Nanobody edits against an archaeal polymerase nucleotidyl transferase domain

A tyrosine, with its broad ring and polar tip, stands on a helix of the target in a stretch that mixes greasy and charged side chains. The target is a polymerase nucleotidyl transferase domain-containing protein from Archaea, possibly just one domain of it, and the binder is a 120-residue nanobody (VHH). Nothing here is measured: every structure and every outcome is a prediction.

Target sequence: MDKTANKIDKKTYQLIKKHLKFLKKFKPQKIILFGSRARGEHLEGSDVDLIIISENFQGVEFRERISRAYGLWDKKQNLDIICYTPEEIKKRINQLGIVQQAVKEGIEIKY

Starting nanobody: EVQLVESGGGLVQAGGSLRLSCAASGFIFSINYMTWYRQAPGKEREWVAAIYDDGRANYADSVKGRFTISRDNSKNTVYLQMNSLKPEDTAVYYCNVLNFYSDFSAKAYWGQGTQVTVSS

Modelled complex:
């Protein structure tokens, strides 16, 4: 996918680019920006909402994944981060809820 | 809402020790990841140490062997024992906690900070 075809807001990208570099350690198959920043409805102080999909989460307790992926986030905005394996996301995308909506409306981030 | 109260900062001579505390209160489900950061004047905020709910700890290279992070889960409190302090450790120290509202949702909270000043 061409990185220009699914642009995120430039201010949002600058806000999260250091953390995206950190997230490469998980060798993610996909990172999805969702929520108000993906819809273009955000304010400067709005949360950053991410889904991280990686096989390297296999066998890791769910809250531990979030803790590891949160890392050294130091921005004033809150980071909401959801971590799944590819197999887990496949199950969640077929259920009504926040994950289904996020994948449907979200922006895949090229990092 | 989660509220964080840092304490234990102050003025200390080089080579001295301080113990910082950060107590989390309010609406708390679970805190799996508690962190100390610091920010010196004119510098970016930098990570110092972090601790998981099972006691695993990680440290920045600049503080390894001198600082020890610990936690008391019954009080939702994280501690930072700072030994062999150097003037370079002078900064405002911030705690950061990750509070889980469910298996799928967490929010991070920041304290207002506590000043640590190390004189030569």
């Amino acid at each position: 996918m061409d990185k220009t075809a699914n642009k995120i807001d430039k201010k949002t990208y600058q806000l999260i680019k250091k953390h995206l570099k950190f997230l490469k350690k998980f060798k993610p198959q996909k990172i999805i920006l969702f929520g108000s920043r993906a819809r273009g409805e955000h304010l400067e102080g709005s949360d950053v909402d991410l889904i991280i999909i990686s096989e390297n989460f296999q066998g890791v307790e769910f809250r531990e994944r979030i803790s590891r992926a949160y890392g050294l986030w130091d921005k004033k905005q809150n980071l909401d981060i959801i971590c799944y394996t590819p197999e887990e996301i496949k199950k969640r995308i077929n259920q009504l809820g926040i994950v289904q909506q996020a994948v449907k409306e979200g922006i895949e981030i090229k990092y | 809402e989660v509220q964080l109260v840092e304490s234990g900062g102050g003025l200390v001579q080089a080579g001295g020790s301080l113990r910082l505390s950060c107590a989390a209160s309010g609406f708390i489900f679970s805190i799996n990841y508690m962190t100390w950061y610091r920010q010196a004047p004119g510098k970016e905020r930098e990570w110092v140490a972090a601790i998981y709910d099972d006691g695993r700890a990680n440290y920045a290279d600049s503080v390894k062997g001198r600082f020890t992070i610990s936690r008391d889960n019954s009080k939702n409190t994280v501690y930072l024992q700072m030994n062999s302090l150097k003037p370079e450790d002078t900064a405002v120290y911030y705690c950061n906690v990750l509070n889980f509202y469910s298996d799928f949702s967490a929010k991070a909270y920041w304290g207002q900070g506590t000043q640590v000043t190390v004189s030569s």

Residues are numbered sequentially along each chain, not by an antibody scheme. Each trial edits the running best, which at first is the starting design, a binder the modelling cannot place on the target with confidence.

Trial 1. With Y33N/L98Y present, the binder's hold on the target is predicted to loosen. The edits put a small amide in place of a ring in CDR1 and a ring in place of leucine in CDR3. Neither version docks reliably, so no contacts explain the decline, and the starting design stays.

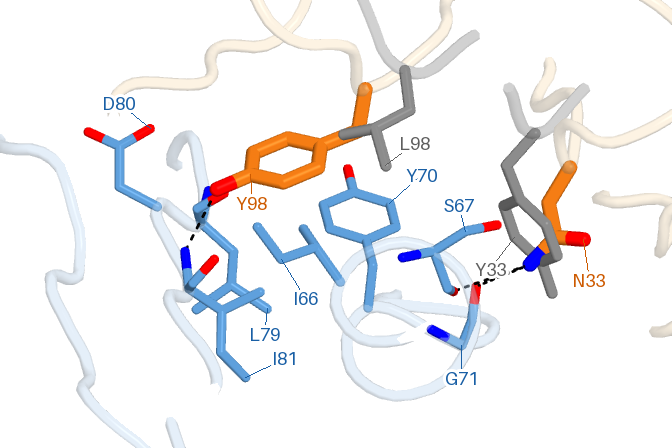
Y33N/L98Y, with old side chains in gray, new ones in orange and target residues, including Ile66, Ser67 and Tyr70, in blue. Dashes in these pictures mark polar contacts in a single prediction; the discussion ignores those that don't recur across predictions.

Trial 2. R56P, compared with the running best, is predicted to leave affinity about the same. Proline removes a positive charge from CDR2 and constrains the backbone. With the binder's placement uncertain before and after, this says little about the position, and Arg56 is kept.

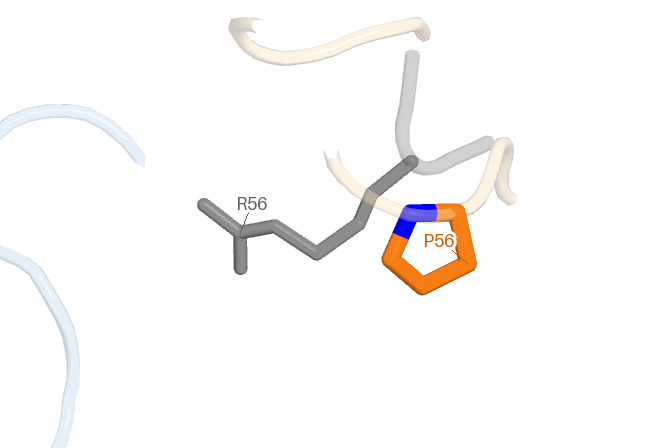
R56P, with the old binder laid onto the new pose and no target residue near enough to draw.

Trial 3. Due to L98G/A106P, the modelled interaction is undermined. Glycine frees the CDR3 backbone at one point while proline stiffens it at another. Either could alter the loop's shape, but there is no dependable pose to check this against, and both are dropped.

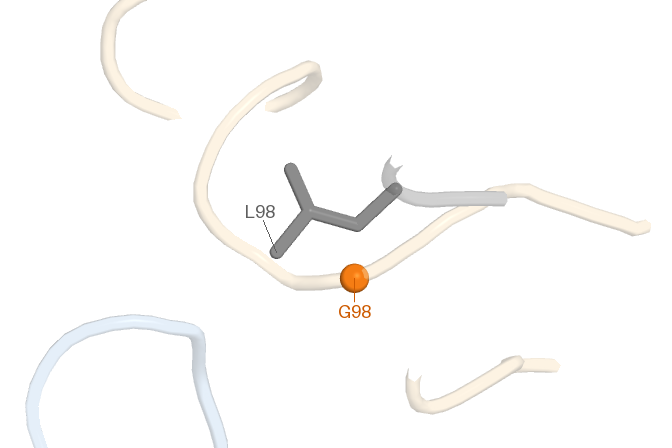
L98G, with the old binder laid onto the new pose and no target residue within drawing range.

Trial 4. Within the binder, the Y52F/A108D change decreases predicted affinity. CDR2 loses a hydroxyl and CDR3 gains a negative charge. The binder still finds no settled position, so the cause is unclear and neither edit is kept.

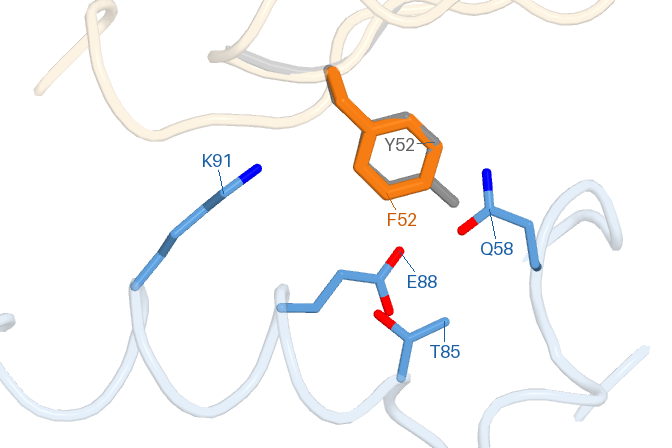
Y52F near the target's Gln58, Thr85, Glu88 and Lys91, with the old binder laid onto the new pose.

Trial 5. L98Y/F100L seems, in the prediction, to hurt binding. The pair in effect moves an aromatic ring from position 100 of CDR3 to position 98, and the pose remains uncertain. L98Y has now appeared in two unfavorable pairs, though never alone. The starting design stands.

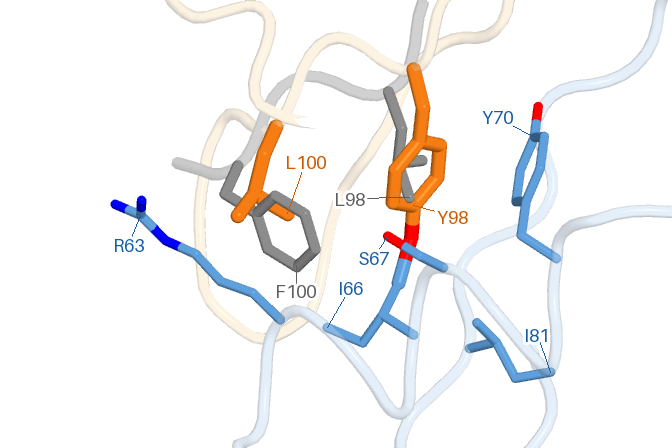
L98Y/F100L beside the target's Arg63, Ile66, Ser67, Tyr70 and Ile81.

Trial 6. With D103A present, the binder's predicted hold is about unchanged. Trimming this CDR3 aspartate to a methyl group removes a negative charge without settling the binder anywhere on the target. Asp103 remains.

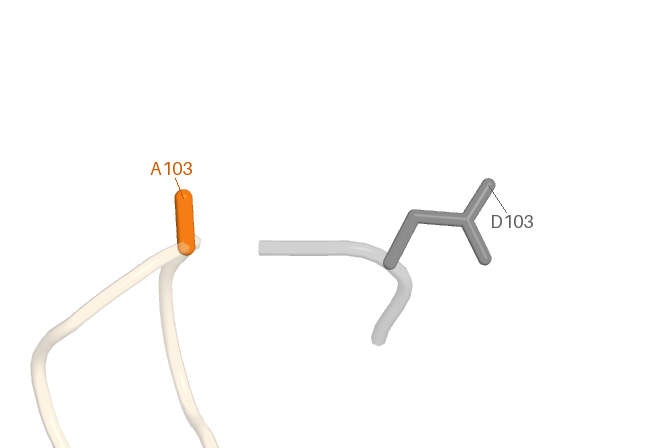
D103A, with the old binder laid onto the new pose and no target residue close enough to show.

Trial 7. F100R, compared with the running best, is predicted to reduce affinity. A flat, hydrophobic ring in CDR3 becomes a flexible cation. The ring may be useful, although neither version gives trustworthy contacts to confirm it. Phe100 stays.

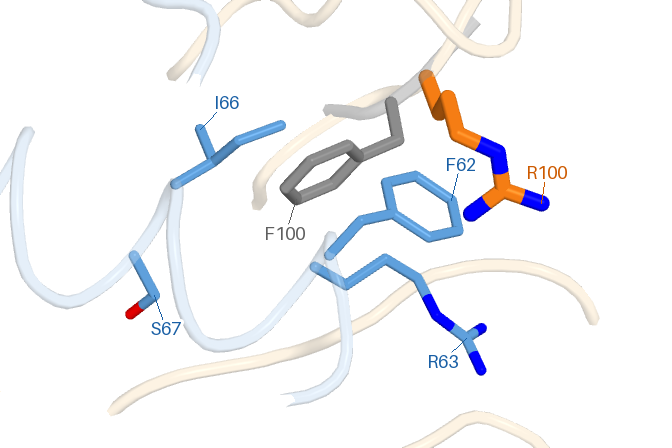
F100R with the target's Phe62, Arg63, Ile66 and Ser67.

Trial 8. Due to Y33V, the predicted interaction is reinforced. The binder now takes a definite pose, with Val33 of CDR1 resting against the target's helical Ser67. A compact, nonpolar side chain plausibly lets the helix come closer than tyrosine allows. This design becomes the running best.

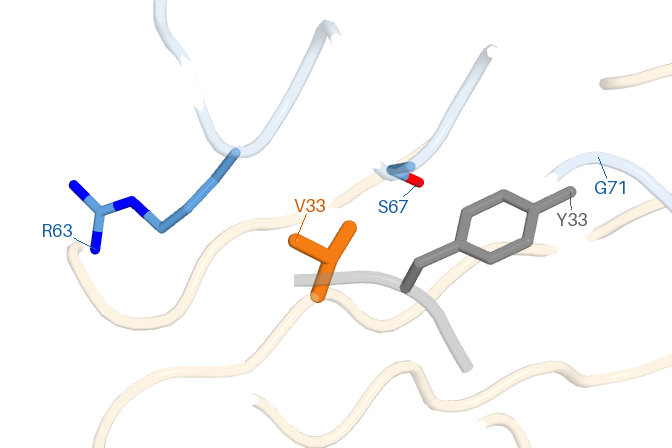
Y33V with the target's Arg63, Ser67 and Gly71.

Trial 9. Within the binder, the N58Y/K107L change decreases computed affinity. Beforehand, Asn58 in CDR2 hydrogen-bonds to the target's Glu64, and Lys107 in CDR3 only grazes the target's Tyr70 and Asn78. Afterwards the pose is no longer reliable. Replacing the hydrogen-bonding amide with a bulky ring is a possible cause, but the edits are not separated and both are discarded.

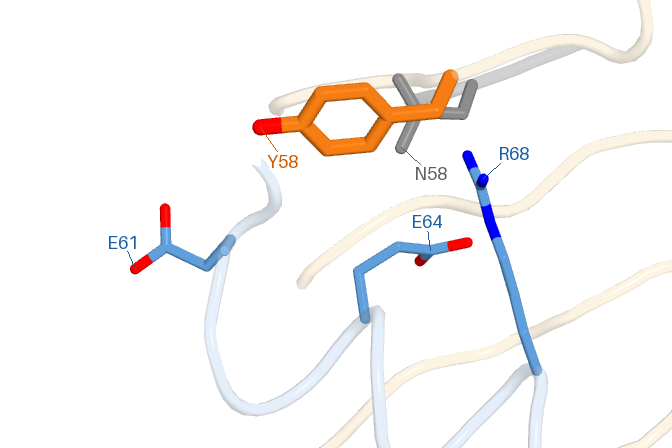
N58Y with the target's Glu61, Glu64 and Arg68.

Trial 10. D103E is predicted to help binding. The binder's Asp103 only brushes the target's Ile66, whereas Glu103, one methylene longer, lies against the target's Phe62. The binder's Phe100 also gains contact with Phe62, while its framework Trp110 leaves the target's Leu72. Since the charge is the same, extra reach is the likely benefit. The edit is carried forward.

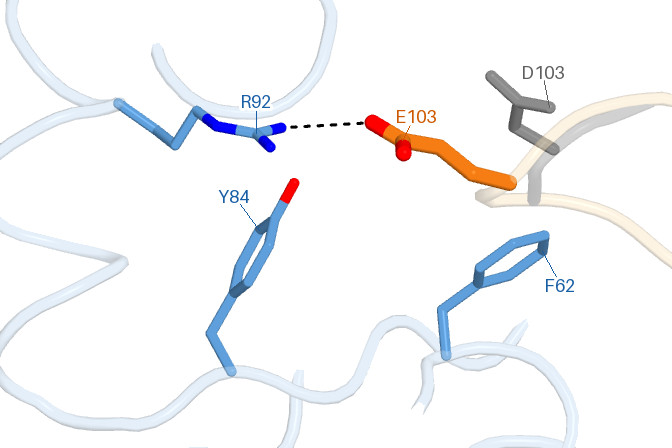
D103E with the target's Phe62, Tyr84 and Arg92.

Trial 11. With F104Q present, the binder's modelled hold stays about the same. Phe104 in CDR3 touches the target's Ile82, Tyr84 and Ile98, and glutamine keeps only Ile82. The binder's Ile31 picks up the target's Phe62, while its Ala106 loses a backbone hydrogen bond to Asn78. The ring appears dispensable, but with nothing gained overall the edit is not adopted.

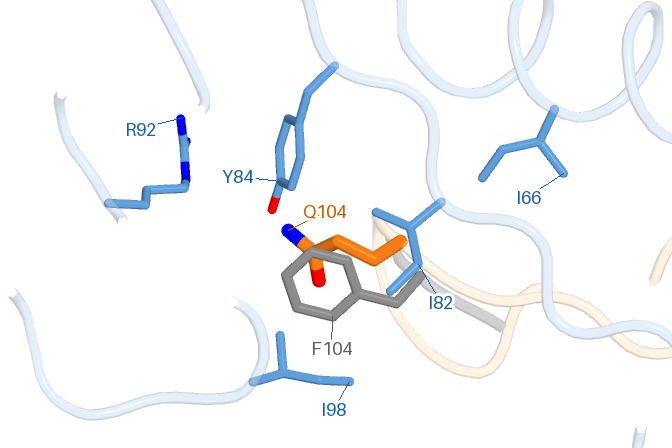
F104Q among the target's Ile66, Ile82, Tyr84, Arg92 and Ile98.

Trial 12. I31M, compared with the running best, is predicted to roughly preserve affinity. Ile31 in CDR1 leans on the target's Arg63, and methionine leans on neighboring Phe62 instead. One nonpolar contact apparently substitutes for the other, and Ile31 is retained.

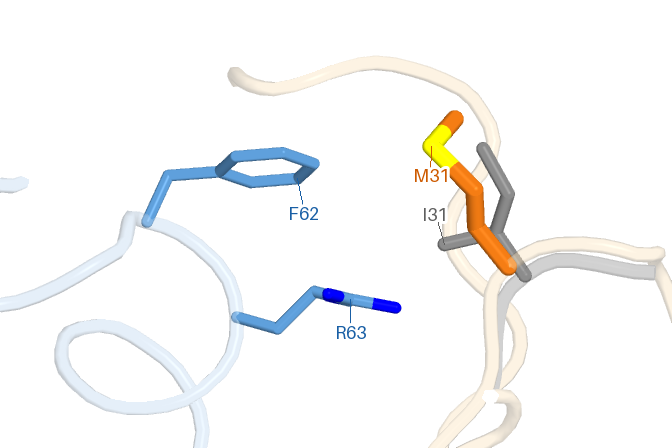
I31M beside the target's Phe62 and Arg63.

Trial 13. Due to F100D, the predicted interaction is severely undermined. The binder's Phe100 covers Phe62, Arg63 and Ile66 on the target helix, and with aspartate the binder loses its defined pose. A carboxylate might seem a match for Arg63, but this patch probably needs a nonpolar cover, which would also fit the result with arginine in trial 7. The edit is rejected.

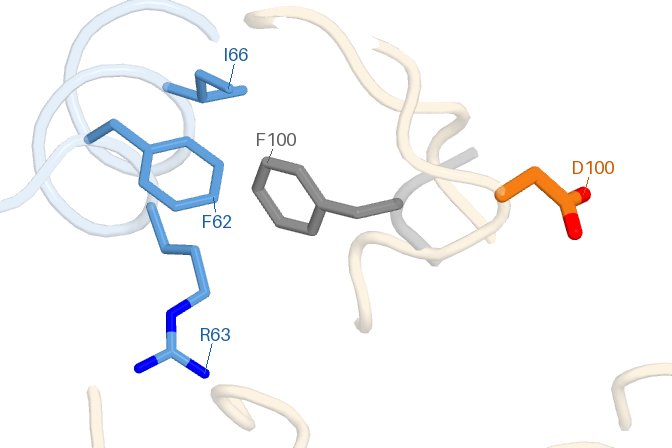
F100D with the target's Phe62, Arg63 and Ile66.

Trial 14. Within the binder, the M34F/N58R change increases predicted affinity. Position 34 in CDR1 has no lasting target contact as either residue. In CDR2, Arg58 trades the asparagine's hydrogen bond to the target's Glu64 for packing against it, and hydrogen-bonds to Ser67, despite coming near the like-charged Arg68. The binder's Ile31 gains the target's Phe62, its Asp53 packs against Arg63, and its Ala108 makes a backbone hydrogen bond to Asn78, while its Arg45 leaves Leu72. Arginine's reach may help, but so may an indirect effect of Phe34. Both edits join the running best.

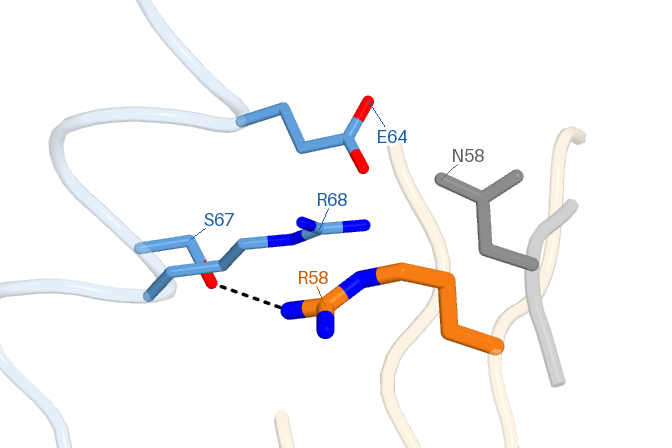
N58R with the target's Glu64, Ser67 and Arg68.

Trial 15. L98F/E103Y is expected to hurt binding badly. Both new CDR3 rings keep the old partners, the target's Ser67 and Tyr70 for position 98 and Phe62 for position 103. The binder's Val33 gains the target's Arg63, and its Ala108 loses the backbone bond to Asn78. These small shifts do not explain so large a drop. Crowding or the lost charge could contribute, and neither edit is kept.

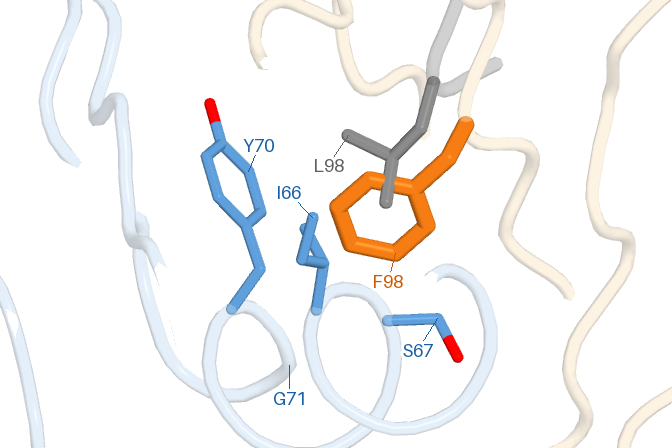
L98F with the target's Ile66, Ser67, Tyr70 and Gly71.

Trial 16. With D53K/R56Y present, the binder's predicted hold loosens sharply. In the running best, Asp53 of CDR2 forms a salt bridge with the target's Arg63, and Arg56 bridges to Glu61 and Glu64, though it also lies near Arg63. Neither replacement keeps a steady contact. The binder's Ile31 also loses the target's Phe62, while its Tyr37 gains Gly71. Broken charge pairing is the probable cause, with each edit's share unknown, and both are dropped.

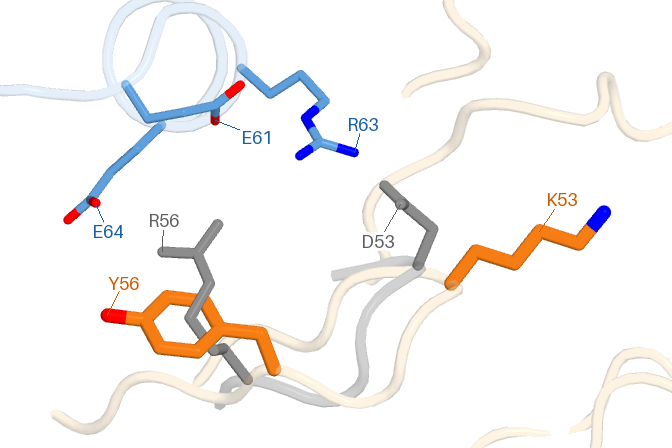
D53K/R56Y with the target's Glu61, Arg63 and Glu64.

Trial 17. F104Q/A106F, compared with the running best, is predicted to enhance affinity. In CDR3, Phe104 by now touches only the target's Ile82, while Gln104 adds Ile98 and a hydrogen bond to Tyr84. Ala106 offers just a backbone bond to the target's Asn78, whereas Phe106 nestles among Ile66, Tyr70, Asp80 and Ile81, between helix and strand. The binder's Glu103 now packs against and hydrogen-bonds to Tyr84, its Val33 gains Arg63, and its Ala108 loses the bond to Asn78. F104Q alone is neutral in trial 11, which hints that the new ring matters, but that trial uses an earlier background and the edits may cooperate. Both are carried forward.

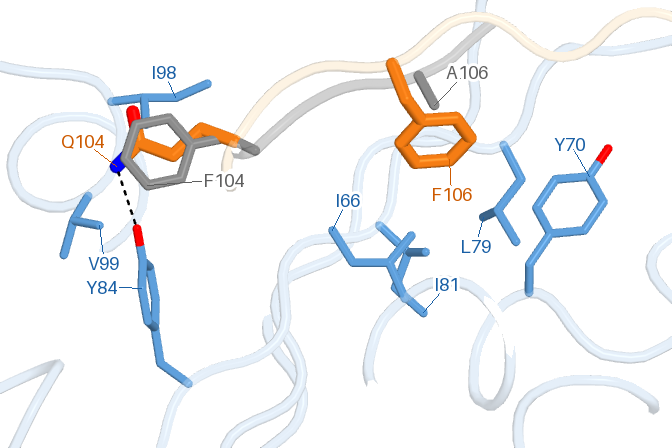
F104Q/A106F among the target's Ile66, Tyr70, Ile81, Tyr84 and Ile98.

Trial 18. Due to V33E, the computed interaction is greatly undermined. The binder's Val33 fits against the target's Arg63 and Ser67, and with glutamate no reliable pose remains. A longer, charged side chain is presumably hard to bury here, especially near the target's Glu64. Tyrosine, and asparagine alongside L98Y, also give no defined pose, consistent with a small nonpolar niche. Val33 stays.

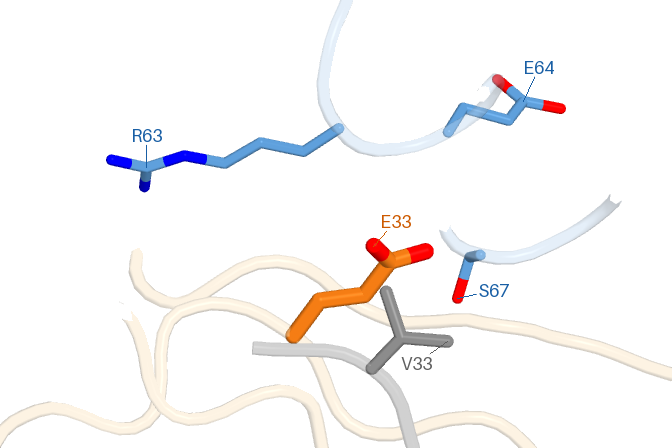
V33E with the target's Arg63, Glu64 and Ser67.

Trial 19. Within the binder, the F100W change greatly decreases predicted affinity. Tryptophan touches the same target residues as phenylalanine: Phe62, Arg63 and Ile66. However, the binder's Ile31 loses Arg63, and its Glu103 loses both packing and hydrogen bonding with Tyr84. The larger ring seems to displace its neighbors, suggesting that size matters here as well as hydrophobicity. Phe100 is kept.

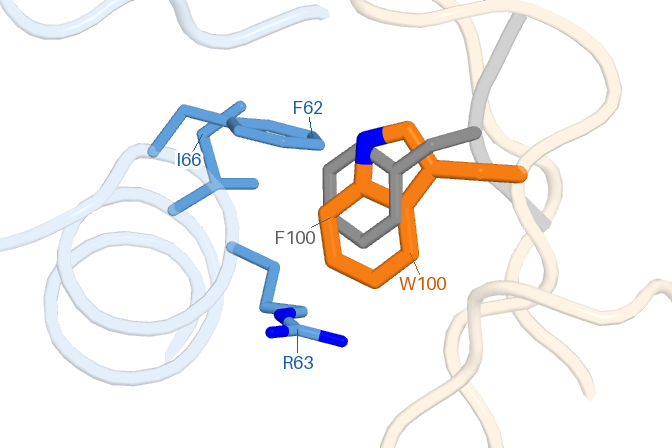
F100W against the target's Phe62, Arg63 and Ile66.

The best design overall comes from trial 17 and carries Y33V/M34F/N58R/D103E/F104Q/A106F. It is predicted to bind far better than the start, with a confidently modelled interface.

Final nanobody: EVQLVESGGGLVQAGGSLRLSCAASGFIFSINVFTWYRQAPGKEREWVAAIYDDGRARYADSVKGRFTISRDNSKNTVYLQMNSLKPEDTAVYYCNVLNFYSEQSFKAYWGQGTQVTVSS

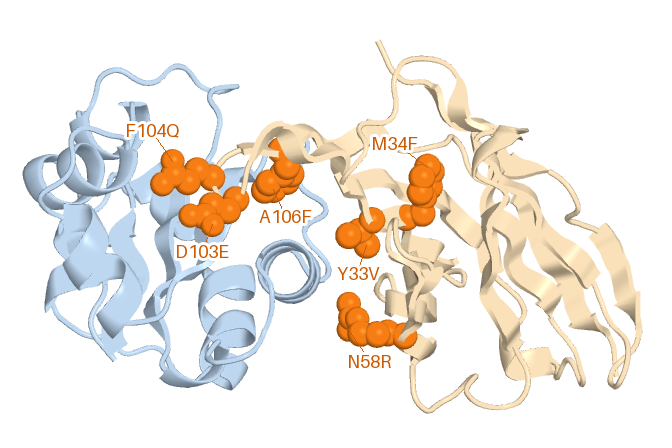
The whole final complex, with the target in pale blue, the binder in pale orange and side chains that differ from the start as orange spheres.

The predictions favor a closely fitted nonpolar cover for the target helix from Phe62 to Tyr70. The binder needs a small hydrophobic residue at 33, against Arg63 and Ser67, and phenylalanine at 100, over Phe62, Arg63 and Ile66. Leu98 rests on Ser67 and Tyr70, and Phe106 fills the space between that helix and the strand bearing Ile81. Position 31 accepts isoleucine or methionine.

Around this core, the predictions favor polar side chains with matching charge and enough reach. The binder's Asp53 and Asp54 pair with the target's Arg63, its Arg56 pairs with Glu61 and Glu64, and its Arg58 lies along Glu64 and Arg68. The binder's Glu103 and Gln104 hydrogen-bond to the target's Tyr84, and Glu103 also forms a salt bridge with Arg92. Framework contacts, untested by edits, complete the site: the binder's Tyr37 meets the target's Gly71 and Leu72, its Glu44 meets Lys18, and its Trp110 meets Tyr70.

The predictions disfavor an acid or a bulky ring at binder position 33, either charge or a tryptophan at 100, and giving up the CDR2 salt bridges. Replacing Leu98 also fares poorly each time, though always alongside another edit. A nearby opposite charge on the target does not, in these models, justify a charged side chain in the packed core.